Designing a minibinder against a DUF1918 domain-containing protein

The starting design is an 88-residue minibinder that meets its target, a DUF1918 domain-containing protein, mainly through its first helix and the loop after its third. All structures and binding effects here are computational predictions, with no experimental measurements behind them.

Target sequence: MKASVGDRLIVESPSAGTPRRDGEIVGLHREDGEPPYDVRWSDTGRVSLVFPGPDAHVHHFPEDPGHPGR

Starting binder: GDEDEEDEKKKAFLKEFFEAIAEKYKDSDDEEERKAAKKAKKLAKILDKLSPKSIRKLFSKIQNKKRKNGAIEVEDFEDIDFFDELNQ

Here is the predicted structure of the unmutated complex.
């Protein structure tokens, strides 16, 4: 897994009773972009040190200022 | 051979894993997070003394928690039982 600051981390629900979570990667700890990441979770707004599991995904959203009303 | 290389990769991962937790939370305002940092620091110190079998067991504990919970944060780390490794 490789990520950059500004990417979104998606943690899929790994089991019943564990909700899906998503957050913004706001910091890196390795120059190669490998885990762990500092993640600001969308549900709490808090930043945590996160080691993603095998079912977590990183999404890079290209900057696109042309979408009004986002 | 290849098994020795995999064991060294596991140890390197474990060292980075424990050191990152220790550094992130050593000065946390939360007492439980500070306790986790101290435990992680202790585990990082003993890695070179653990047998390859113990390294594989420890790595498996962490990877299983990651799979079960989808990720590891400090609360998940505190939930992992490291008793056998800390008392070798």
């Amino acid at each position: 897994m490789k990520a950059s600051v500004g990417d979104r981390l998606i943690v899929e629900s790994p089991s019943a009773g564990t909700p899906r979570r998503d957050g913004e990667i706001v910091g890196l700890h390795r120059e190669d972009g490998e885990p762990p990441y500092d993640v600001r979770w969308s549900d709490t707004g808090r930043v945590s040190l996160v080691f993603p599991g095998p079912d977590a995904h990183v999404h890079h959203f290209p900057e696109d200022p042309g979408h009004p009303g986002r | 051979g290849d098994e020795d290389e995999e064991d060294e990769k596991k140890k390197a991962f474990l060292k980075e894993f424990f050191e990152a937790i220790a550094e992130k939370y050593k000065d946390s305002d939360d007492e439980e997070e500070r306790k986790a940092a101290k435990k992680a620091k202790k585990l990082a110190k003993i890695l070179d003394k653990l047998s390859p079998k113990s390294i594989r067991k420890l790595f498996s504990k962490i990877q299983n928690k990651k799979r079960k919970n989808g990720a590891i944060e400090v609360e998940d780390f505190e939930d992992i039982d490291f008793f056998d490794e800390l008392n070798q």

From the binder's first helix, Phe17 and Ile21 rest against target Phe51, while Glu16 and Lys24 form salt bridges with target Arg30 and Asp38. Binder Lys24 and Tyr25 flank target Leu49, and the tyrosine hydrogen-bonds to its backbone. In the loop, binder Gly70 and Ile72 pair backbone to backbone with target Gly53 and Phe51, and Glu73 reaches target Arg21, Trp41 and Ser48.

Each variant is built on and compared with the parent sequence, the best design up to that point. Swaps always refer to the binder.

1. F17Y+K68E is predicted to weaken binding greatly. Binder Phe17 lies against target Phe51, whereas Lys68 only grazes target Pro14 and Ser15. The variant cannot be placed reliably on the target, and this pair alone does not show which swap is responsible. Neither is kept.

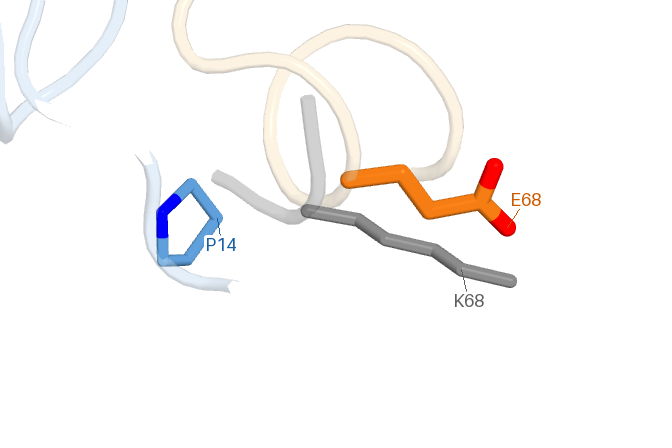
K68E beside target Pro14, with the old side chain gray, the new one orange and target residues blue. The close-ups each come from a single predicted structure, whose polar contacts are dashed; the description keeps to bonds found in a majority of the models.

2. F17Y alone is also a far poorer predicted binder, again with no reliable placement. The only addition is a hydroxyl, so the nonpolar contact with target Phe51 probably lacks room or a hydrogen-bond partner for it. This swap could account for the previous result, and Phe17 stays.

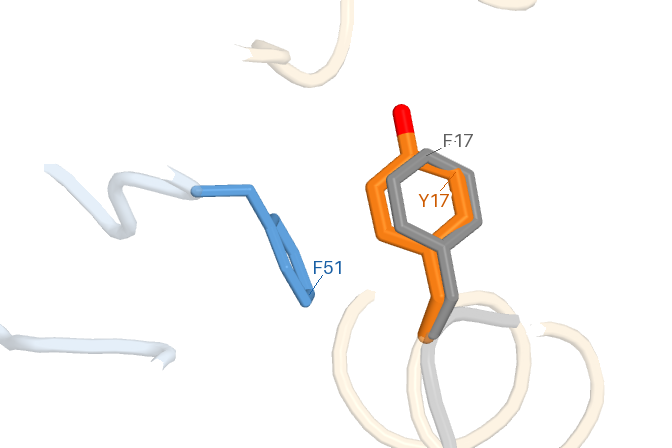
F17Y near target Phe51, with the variant laid onto the earlier design's pose.

3. Y25F is predicted to weaken binding sharply and is dropped. Binder Tyr25 both leans on target Leu49 and hydrogen-bonds to its backbone. Phenylalanine keeps the ring but cannot make that bond, and the binding mode becomes uncertain, suggesting that the hydroxyl helps position the helix.

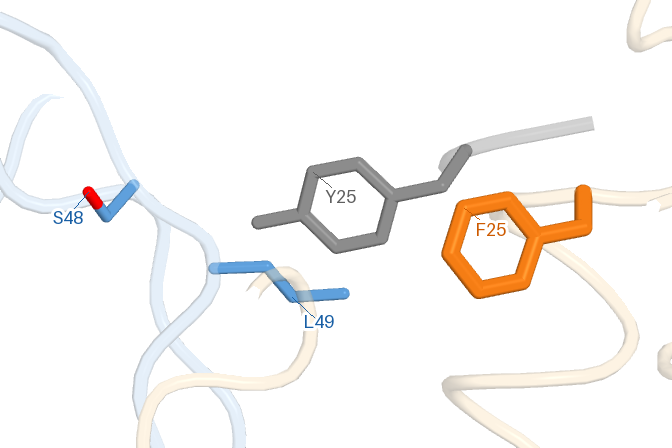
Y25F with target Ser48 and Leu49.

4. G70Q gives a much poorer predicted binder and is discarded. Binder Gly70 makes a backbone hydrogen bond with target Gly53, and with glutamine no dependable complex emerges. A side chain may crowd this close approach, or the loop may need backbone angles that glycine adopts more easily.

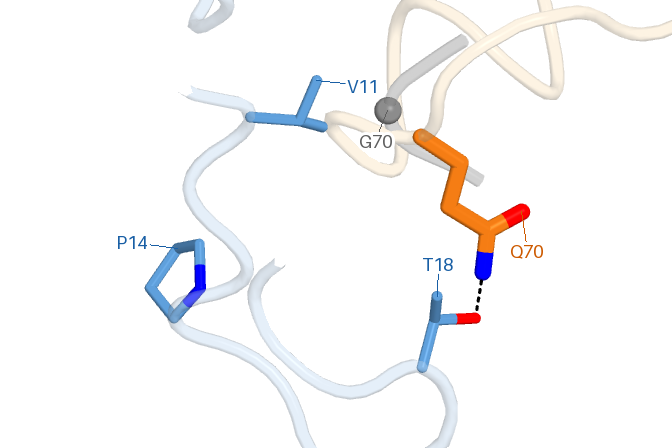
G70Q with target Val11, Pro14 and Thr18.

5. R67K+A71V is predicted to strengthen binding and becomes the parent sequence. Lysine keeps the arginine's contact with target Pro54. Where Ala71 only skims the surface, valine nestles against target Val11, Trp41, Val50 and Pro52. Filling that hydrophobic patch is the likelier explanation, although the swaps are not tested separately.

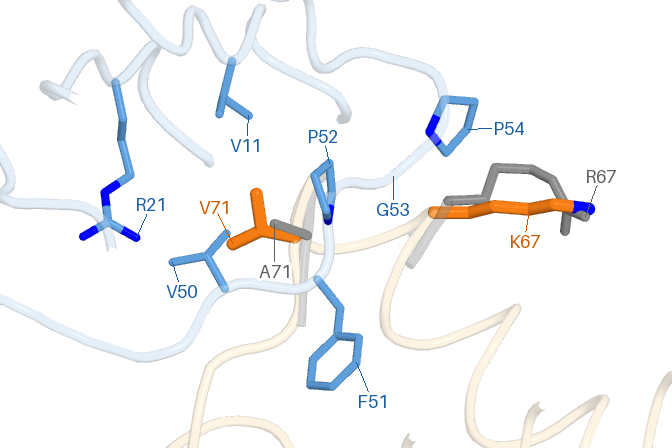
A71V and R67K with target Val11, Arg21, Val50, Phe51, Pro52, Gly53 and Pro54.

6. F17M+I21M is a poorer predicted binder, so the parent sequence stands. Both methionines retain contact with target Phe51, and Met21 also reaches target Leu49. However, binder Lys66, Lys67 and Val71 lose their packing against target Phe51, Pro54 and Pro52, respectively, as though the altered helix shifts the rest of the interface.

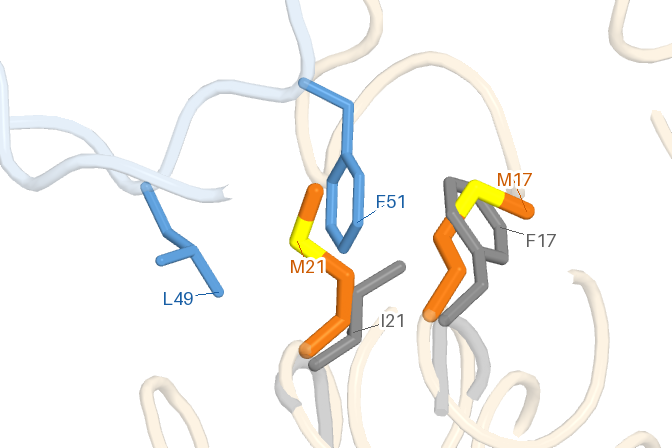
I21M and F17M beside target Leu49 and Phe51.

7. F13Y+F17M is predicted to strengthen binding, and both swaps are carried forward. Position 13 has no persistent contact with the target before or after. Met17 takes over the contact with target Phe51, and binder Ile72 now settles against that ring too. Methionine is therefore acceptable here, which casts suspicion on I21M in the previous variant, though Tyr13 could be helping indirectly.

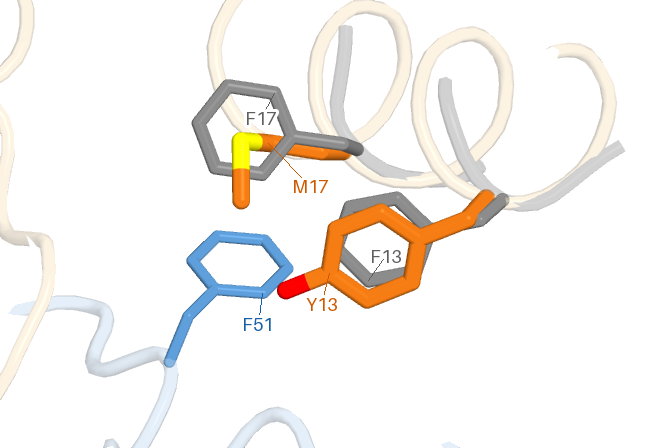
F17M and F13Y with target Phe51.

8. With Y25N+V74E, binding is predicted to weaken severely, and neither swap is retained. Asparagine is probably too short to reproduce the tyrosine's packing and hydrogen bond at target Leu49. Glutamate also puts a charge where Val74 lightly brushes that leucine. Without a trustworthy model of the complex, either remains a possible cause.

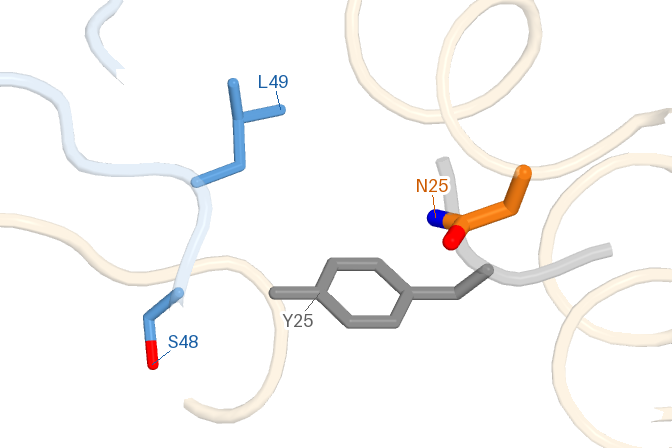
Y25N with target Ser48 and Leu49.

9. I72F makes a better predicted binder and joins the parent sequence. Phenylalanine preserves both the backbone hydrogen bond and the side-chain contact with target Phe51, and its broader face may suit that aromatic ring better. Binder Lys66 gains a hydrogen bond to the backbone of target Pro52, while binder Ile21 and Val71 slip away from target Phe51 and Pro52, respectively.

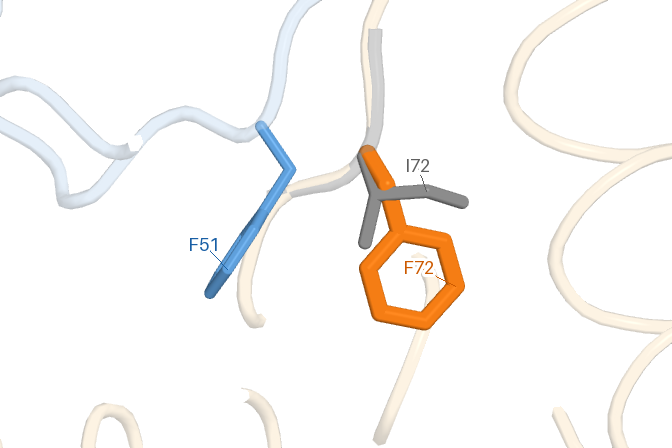
I72F beside target Phe51.

10. A20Y+K66I is predicted to strengthen binding, and the pair is adopted. Ala20 hardly reaches target Leu49 and Phe51, but tyrosine spreads across target His29, Pro36 and Phe51. Ile66 gives up the lysine's hydrogen bond to target Pro52 and only skirts target Gly53 and Pro54. Binder Ile21 and Val71 recover their lost contacts. The added coverage at position 20 is a plausible source of the gain, but it is not isolated.

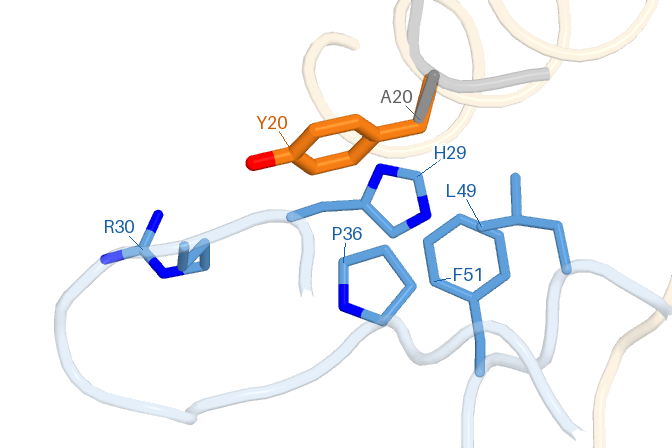
A20Y with target His29, Arg30, Pro36, Leu49 and Phe51.

11. Y20W+K68M leaves predicted binding essentially unchanged and is not carried forward. Tryptophan covers the same target residues as tyrosine. Binder position 68 now hydrogen-bonds to target Ser15 and Thr18 through its backbone, which methionine does equally well. Binder Glu73 loses its packing against target Trp41 and Val50, with no evident net cost.

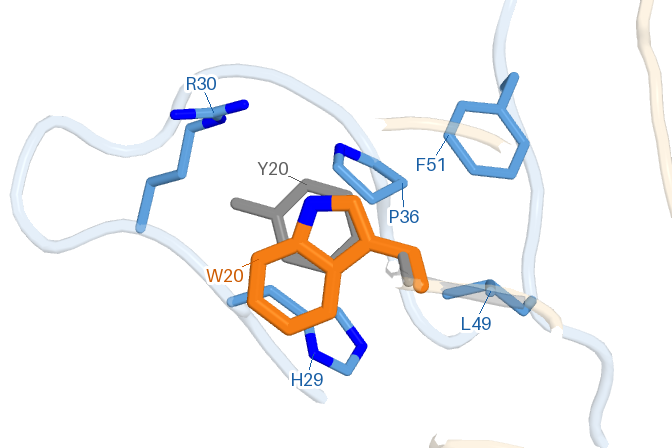
Y20W with target His29, Arg30, Pro36, Leu49 and Phe51.

12. E33I+E73Q is a far poorer predicted binder and is set aside. Position 33 loses only a glancing contact with target Arg46. Gln73 keeps a hydrogen bond to target Trp41 but loses the salt bridge to Arg21, the bond to Ser48 and the packing against Trp41 and Val50. Binder Glu75 picks up target Ser48, while Lys24 leaves target Leu49. The disruption around position 73 looks the likelier cause, without being proven.

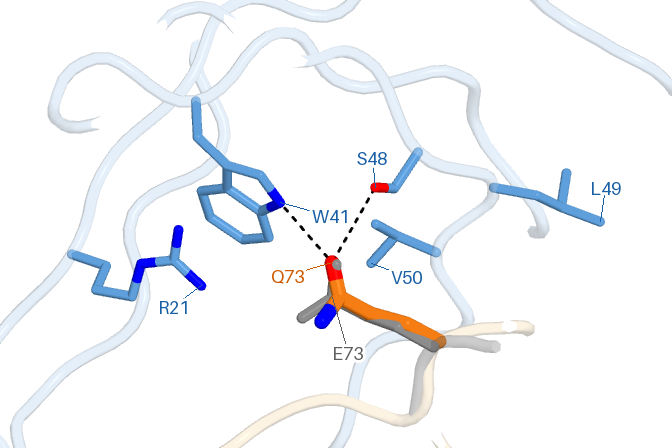
E73Q with target Arg21, Trp41, Ser48, Leu49 and Val50.

13. E73S+E75A is predicted to weaken binding markedly, so both glutamates stay. Serine lacks the reach and charge for the salt bridge with target Arg21, and alanine removes a second acid lying loosely near target Arg46 and Ser48. Losing both charges beside these arginines may be costly, but the variant's placement is too uncertain to tell.

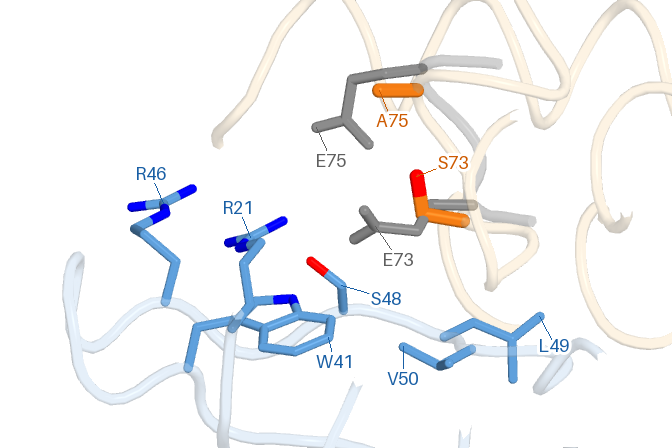
E73S and E75A with target Arg21, Trp41, Arg46, Ser48, Leu49 and Val50.

14. Y25F+K68R yields a much poorer predicted binder and is rejected. Arg68 keeps the backbone bonds to target Ser15 and Thr18. Phe25 still touches target Leu49 but has no hydrogen bond to it, and binder Lys24 and Glu73 lose their packing against target Leu49 and Val50, respectively. A new bond from binder Tyr20 to target His29 does not compensate. Given variant 3, the missing hydroxyl is the probable cause.

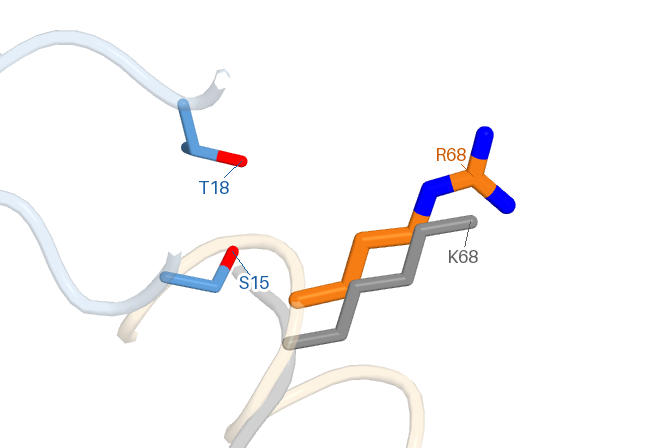
K68R with target Ser15 and Thr18.

15. For Y20D+E73F, binding is predicted to weaken drastically, and the parent sequence is unchanged. Aspartate brings a charge to the largely nonpolar surface around target Pro36 and Phe51, while phenylalanine replaces the partner of target Arg21 with a bulky ring unable to make its hydrogen bonds. Either could explain why no convincing complex forms.

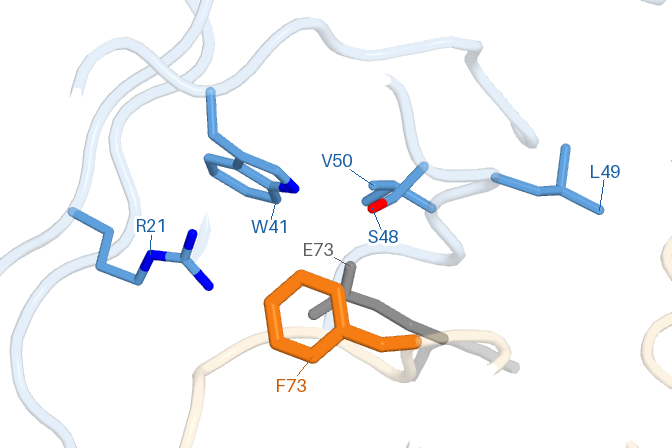
E73F with target Arg21, Trp41, Ser48, Leu49 and Val50.

16. Y20T+E73T is predicted to bind about as well as the parent sequence, which is retained. Thr20 contacts target His29, Leu49 and Phe51. Thr73 merely brushes target Leu49 and Val50, giving up the glutamate's polar network, and binder Val71 loses target Trp41. The contacts do not explain this tolerance, but it shows that neither Tyr20 nor the Glu73 salt bridge is indispensable in every context.

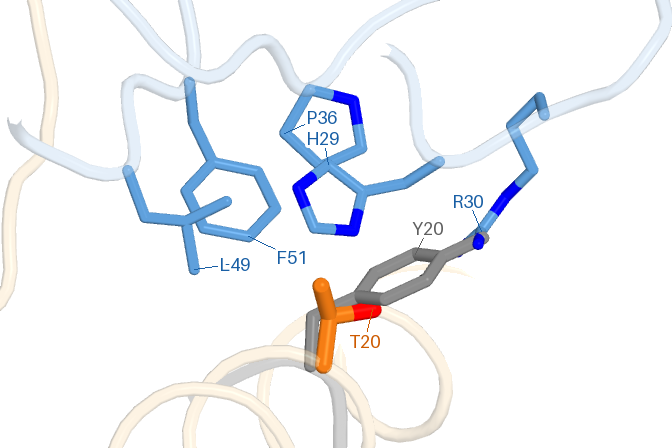
Y20T with target His29, Arg30, Pro36, Leu49 and Phe51.

17. K24I+N69R is a far poorer predicted binder and is not kept. Ile24 touches target His29 and Leu49 but forfeits the salt bridge with target Asp38. Asn69 sits loosely by target Val11 and Pro14, and its replacement brings a positive charge near target Arg21. Lost attraction and added repulsion may both outweigh a new backbone bond between binder Val74 and target Leu49.

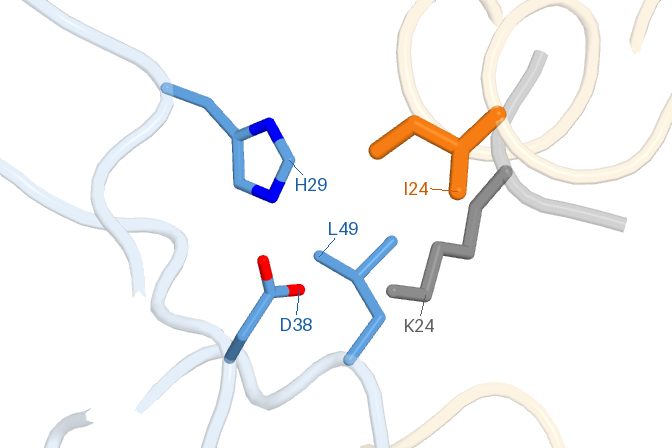
K24I with target His29, Asp38 and Leu49.

The best design is variant 10, carrying F13Y+F17M+A20Y+K66I+R67K+A71V+I72F. It is a far better predicted binder than the starting design, and its interface is modelled with confidence.

Final binder: GDEDEEDEKKKAYLKEMFEYIAEKYKDSDDEEERKAAKKAKKLAKILDKLSPKSIRKLFSKIQNKIKKNGVFEVEDFEDIDFFDELNQ

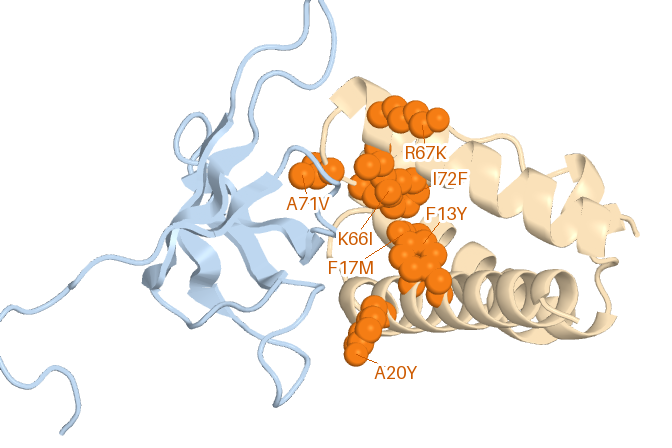
The final complex, with the target pale blue, the binder pale orange and side chains that differ from the start as orange spheres.

For this target, the predictions favor a hydrophobic collar around Phe51, supplied by binder Met17, Ile21 and Phe72. Tyrosine or tryptophan at binder position 20 extends it toward target His29 and Pro36, and valine at 71 fills the patch by target Val11, Trp41, Val50 and Pro52. They also favor keeping binder Tyr25 for its hydrogen bond to target Leu49, and Gly70 in the loop that pairs with the target backbone.

Around that core, the favored design matches charges: binder Glu16 with target Arg30, Lys24 with target Asp38, and Glu73 with target Arg21. Glutamate is the safest choice at 73, although threonine is tolerated alongside Thr20. The clearest things to avoid are tyrosine at 17, loss of the hydroxyl at 25 and glutamine at 70. Paired swaps also suggest caution with methionine at 21, an acid at 20, loss of the charge at 24 and a positive charge near target Arg21.